Client: My target is a CHAT domain-containing protein from Nostoc sphaeroides, possibly just one domain of it: MEGKQKQTDYMSKEYRNFKIALAIAQEIKDRQLEANALASLGSAYSSLEDYPKAIDYQEQSLAIALRVDSSVKTAEILTIYTFYQF

My starting minibinder is: SEKLNVIKRQIEKMKETVKEKGASKKQVFKILRKSHSKFMAKAKQGPLTDEDFEEIFNEAIEDIKNLN

The two are predicted to dock like this:
């Protein structure tokens, strides 16, 4: 089994990068970039098998996609969000 | 936010139906892949509406009920 320490270190760097991207998106008010960053955080938590947090981030991403009327992006996020429920 | 509440309500109803039917993950994902295709087709025509969410999710729920 891969060492827990090595996976934790990788996820810390990935998490930090996506948090930076989220902060930038919020500062420049780019809602599509914000939705992408939130979805990426959701995927990172899914990789850690923290499904409650993964779902929460995907829900936040979906809420933004619905607001900005990005219809194809909304359908993509909706699929991920829905599949994670099962 | 209003659309999100519709989506969450439909997903909860679908989860209840899956539990009642005893559907496998494989069966559910096959149905959801069809739902995804329908959402994509509608999304290419314009913004997804509450009616789109209700129609497509209700169809998925009926498909789950009709398994076996």
């Amino acid at each position: 089994m891969e060492g827990k320490q090595k996976q934790t270190d990788y996820m810390s760097k990935e998490y930090r990068n996506f948090k930076i991207a989220l902060a930038i998106a919020q500062e420049i008010k780019d809602r599509q970039l914000e939705a992408n960053a939130l979805a990426s955080l959701g995927s990172a938590y899914s990789s850690l098998e923290d499904y409650p947090k993964a779902i929460d981030y995907q829900e936040q991403s979906l809420a933004i996609a619905l607001r900005v009327d990005s219809s194809v992006k909304t359908a993509e996020i909706l699929t991920i969000y829905t599949f994670y429920q099962f | 936010s209003e659309k999100l509440n519709v989506i969450k309500r439909q997903i909860e109803k679908m989860k209840e139906t899956v539990k009642e039917k005893g559907a496998s993950k494989k069966q559910v994902f096959k149905i959801l892949r069809k739902s995804h295709s329908k959402f994509m087709a509608k999304a290419k025509q314009g913004p997804l509406t509450d009616e789109d969410f209700e129609e497509i999710f209700n169809e998925a729920i009926e498909d789950i009920k009709n398994l076996n």

Where does it sit?

Consultant: On a mostly helical stretch of the target, from E59 to F86, with hydrophobic L62, L66, L78 and F83 among polar and acidic residues. Residues I number 59 or higher are the target's; lower numbers belong to the three-helix binder. All structures and outcomes here are computed, not measured.

Client: Pick the word for the V28A and F29N variant's binding: stronger or weaker?

Consultant: Neither; it is predicted to be about equal, so the starting design remains the current lead. In helix 2, A28 gives up valine's contact with the target's F86, and N29 only grazes F83 and F86, which phenylalanine lay against. New contacts, including K25 against F86, may compensate.

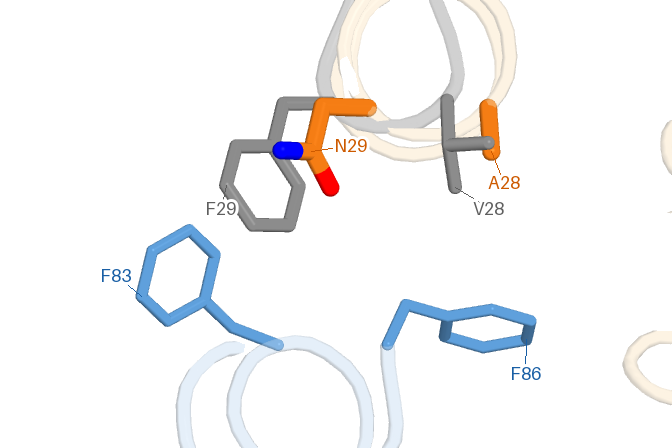
V28A and F29N near F83 and F86, with old side chains gray, new ones orange and target residues blue. In every panel, a dashed line is a polar contact in that particular model; the discussion ignores those that don't recur across predictions.

Client: What do L32V and F39L do to recognition of the target?

Consultant: Predicted recognition improves, and this becomes the current lead. Both helix 2 side chains shrink but stay hydrophobic. V32 keeps T82 and F83 while releasing F86, and position 39 shifts from L78 to A75. The binder's L48 gains a backbone hydrogen bond to S71. Less bulk may let the helix settle better, though neither replacement can be credited alone.

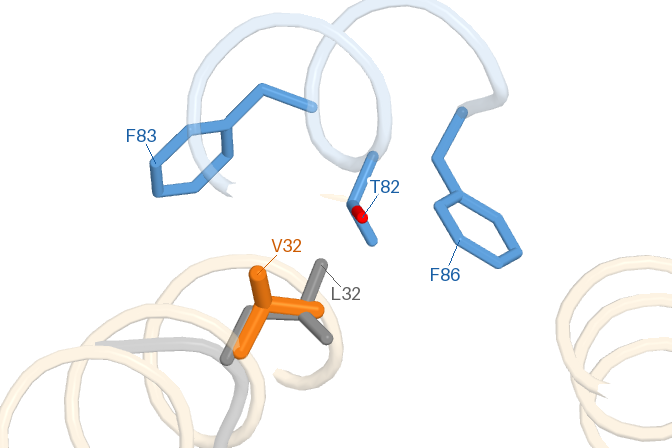
L32V beside the target's T82, F83 and F86.

Client: How do S1G and K8F change affinity?

Consultant: They probably lower it sharply, and the variant has no reliable predicted placement. S1 makes no lasting target contact, whereas K8 in helix 1 forms a salt bridge with E59. Phenylalanine cannot pair with that charge, making it the likelier cause.

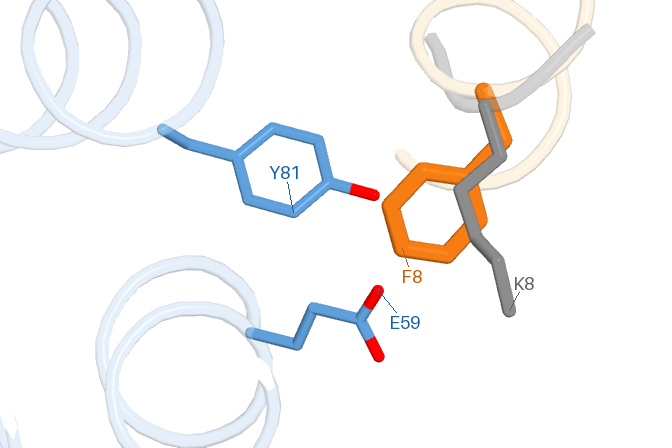
K8F near the target's E59 and Y81.

Client: Do L4Y and L39S improve binding, or are they a liability?

Consultant: They are a major predicted liability, leaving the binder's position uncertain. In the current lead, L4 rests against E59, L62 and A63, and L39 against A75. Tyrosine might crowd the first patch, while small, polar serine might leave the second uncovered.

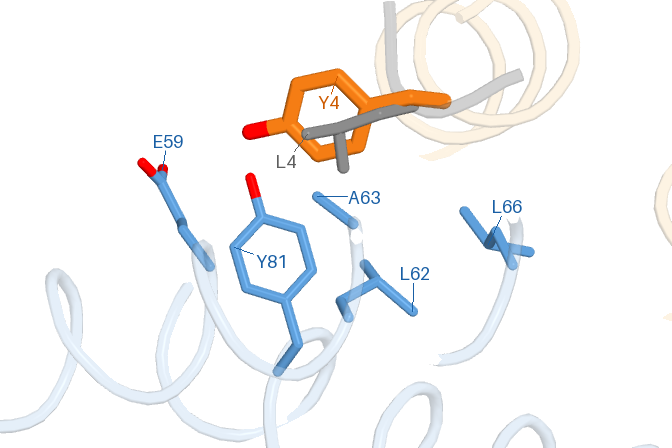
L4Y with the target's E59, L62, A63, L66 and Y81.

Client: Would K25Y with A43F count as affinity-maturing?

Consultant: No, predicted affinity erodes badly, and no dependable binding arrangement emerges. Within helix 2, K25 only brushes F86, but A43 nestles against S71 and V72. A space suited to a methyl group may not admit a phenyl ring.

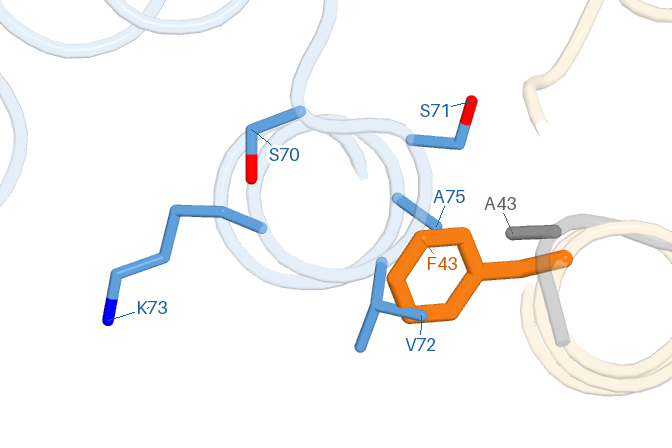
A43F laid onto the earlier design's pose, near the target's S71, V72 and A75.

Client: How's binding affected by Q10N and L48F?

Consultant: Very positively, by prediction, and this variant becomes the current lead. Position 10 has no persistent target contact either way. In the binder's loop, L48 touches and hydrogen-bonds to S71; F48 loses that backbone bond but spreads across S71, T74 and A75. The ring's broader coverage plausibly explains the gain, although Q10N comes with it.

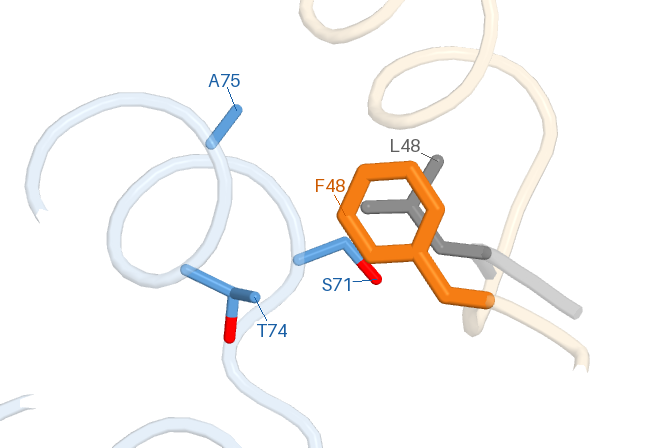
L48F against the target's S71, T74 and A75.

Client: Is binding stronger or weaker with K3R and D50A?

Consultant: Stronger, in the prediction, so both are carried into the current lead. K3 simply leans on L66. R3 keeps that contact, hydrogen-bonds to the L66 backbone and forms a salt bridge with D69, as suits arginine's long reach and multiple hydrogen-bond donors. Position 50 in helix 3 stays off the target, so any contribution from it is presumably indirect.

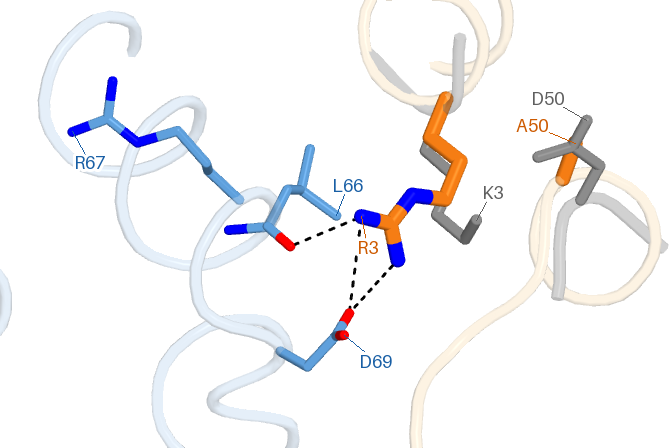
K3R and D50A, with the target's L66, R67 and D69.

Client: Help me understand the effect of R3L and L39M on recognition.

Consultant: Predicted recognition suffers greatly. L3 still touches L66 but can make neither arginine's hydrogen bond nor its salt bridge. L39, by now touching both A75 and L78, becomes a methionine that holds only L78. Either loss could matter.

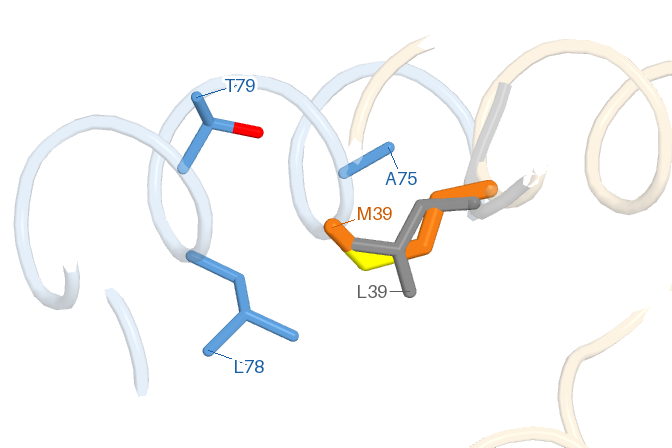
L39M near the target's A75, L78 and T79.

Client: What happens to affinity with I7V and I11L?

Consultant: It probably falls steeply. In helix 1, the shorter V7 keeps L78 but trades L62 for Y81, while L11 adds T82 to isoleucine's Y81 and Q85. Farther away, the hydrogen bonds from K25 to the F86 backbone and from G46 to S71 disappear, suggesting that small shape changes here shift the whole binder.

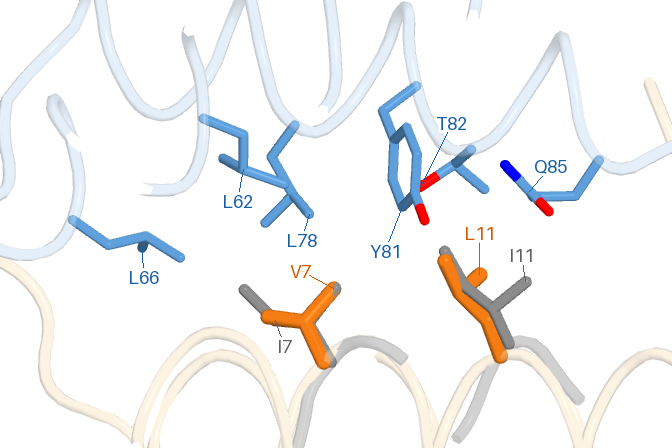
I7V and I11L with the target's L62, L66, L78, Y81, T82 and Q85.

Client: Are R3I and R33F an improvement or a liability?

Consultant: A large predicted liability. I3 keeps L66 contact but forfeits the hydrogen bond and the D69 salt bridge. In helix 2, F33 settles against F83, which R33 only skims, yet that added aromatic contact apparently cannot offset the losses.

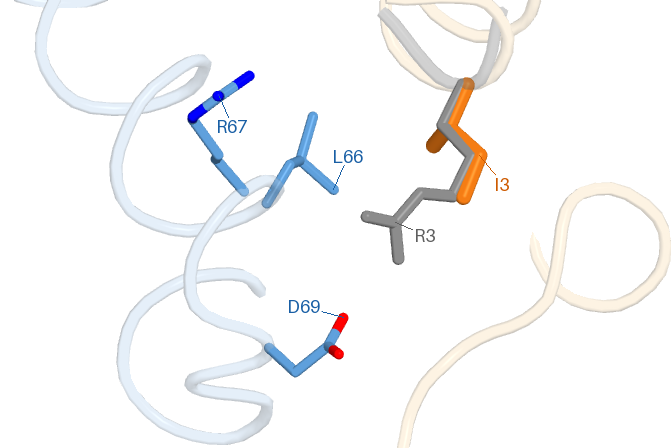
R3I beside the target's L66, R67 and D69.

Client: Do I7L and F57T mature affinity?

Consultant: No, computed affinity erodes severely, with no trustworthy placement on the target. In the current lead, I7 touches L62 and L78, and F57 reaches L78 from helix 3. Replacing the ring with threonine while moving the branch at position 7 may dismantle the hydrophobic cover over L78.

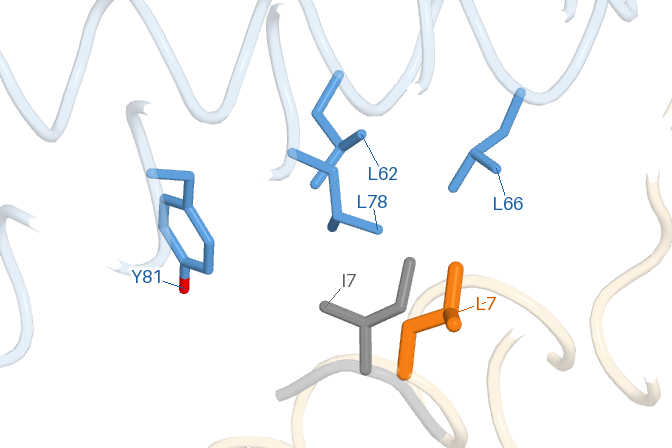
I7L near the target's L62, L66, L78 and Y81.

Client: And how's binding affected by I11L with F53Y?

Consultant: Very negatively, the prediction says. L11 again adds T82. F53 in helix 3 spans L66, T74 and L78, but Y53 retains only L78, and R3 loses its salt bridge. The hydroxyl may fit poorly in this largely nonpolar spot, though I11L appears in the earlier setback too and could share responsibility.

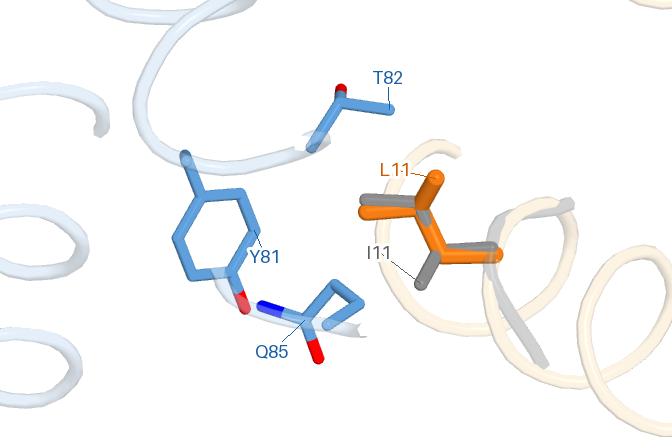
I11L beside the target's Y81, T82 and Q85.

Client: Stronger or weaker for R3L with F57Y?

Consultant: Much weaker, as modelled. Y57 keeps L78 and gains a hydrogen bond to T82, while L3 again lacks arginine's polar links. Every variant that removes R3 falls far behind, which points to those links, although each carries another replacement.

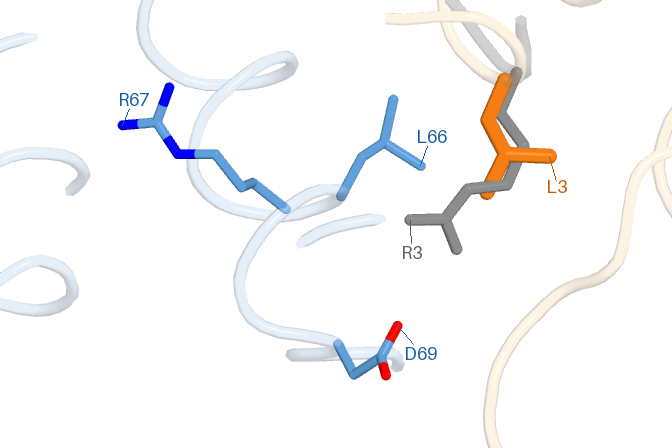
R3L near the target's L66, R67 and D69.

Client: How is recognition with I11F and L39I?

Consultant: It is predicted to suffer heavily, and the bound arrangement is unresolved. I11 normally lies against Y81 and Q85, and L39 against A75 and L78. Phenylalanine adds bulk, and isoleucine branches closer to the backbone; either might spoil a close fit.

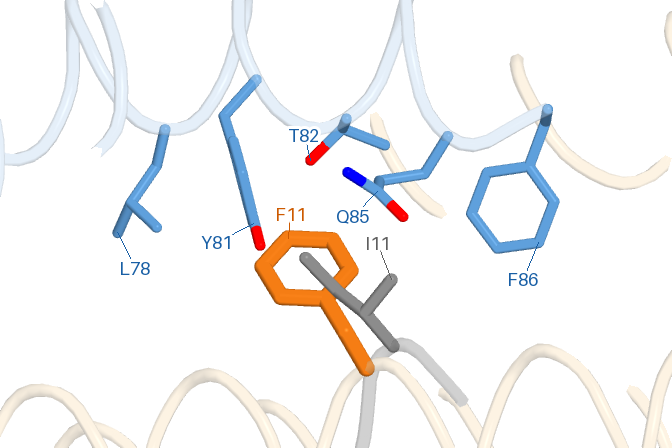
I11F with the target's L78, Y81, T82, Q85 and F86.

Client: How do M40L and P47V change affinity?

Consultant: They probably lower it a great deal, which the local contacts hardly explain. M40 only skims V72, A75 and E76, L40 skims A75, and position 47 touches D69 either way. Losing proline's rigidity might unsettle the loop carrying F48.

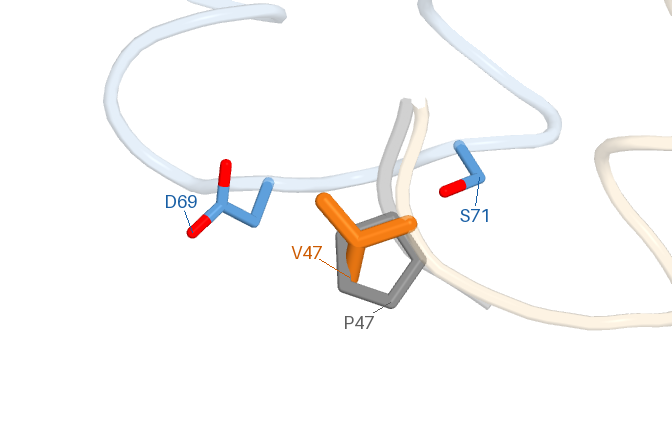
P47V near the target's D69 and S71.

Client: Do L4F and V28T help binding or hurt it?

Consultant: They are predicted to hurt it considerably. T28 keeps valine's contact with F86. F4 adds E59 to leucine's current partners, L62 and L66, but the K8 salt bridge with E59 vanishes. The ring may displace that lysine, and crowding here would fit the L4Y variant too.

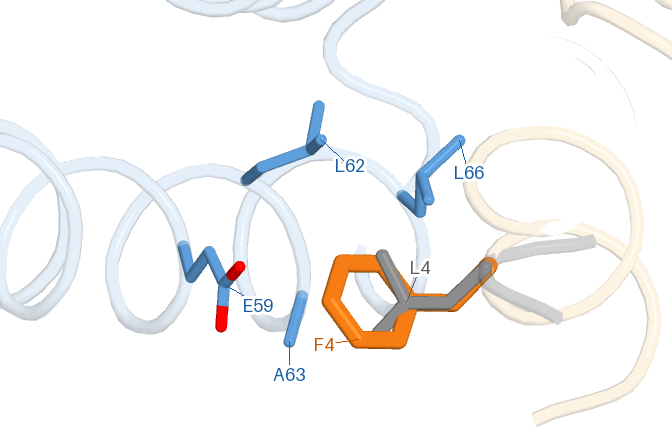
L4F against the target's E59, L62, A63 and L66.

Client: Which design comes out best overall?

Consultant: The one combining K3R, Q10N, L32V, F39L, L48F and D50A. Its predicted binding is far better than the starting design's, and its interface is modelled with confidence: SERLNVIKRNIEKMKETVKEKGASKKQVFKIVRKSHSKLMAKAKQGPFTAEDFEEIFNEAIEDIKNLN

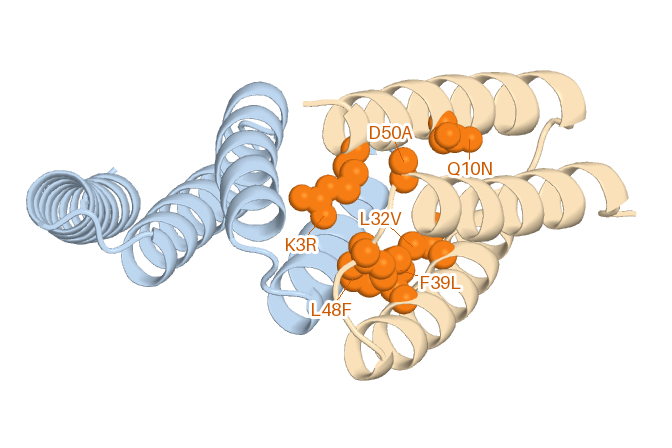
The final complex, target pale blue and binder pale orange, with side chains that differ from the start as orange spheres.

Client: So what does this target want from a binder?

Consultant: The predictions favor a closely fitted hydrophobic face with charged anchors at its edge, though paired replacements make individual preferences tentative. The anchors are R3, reaching the target's D69 and L66 backbone, and K8, pairing with E59.

Aliphatic L4, I7 and I11 suit the stretch from L62 to Q85, while F53 and F57 cover L78. F48 supplies a broad ring over S71, T74 and A75. In helix 2, they favor compact V32 against T82 and F83, leucine at 39 against A75 and L78, and tiny A43 beside S71 and V72. H36 hydrogen-bonds to T79 but is never varied, and positions 28 and 29 near F86 look more forgiving.

The predictions argue against hydrophobic replacements for the charged anchors, rings at 4, 11 or 43, and polar groups at 39, 53 or 57. Even conservative swaps at 7, 11 or 39, or losing P47, warrant caution.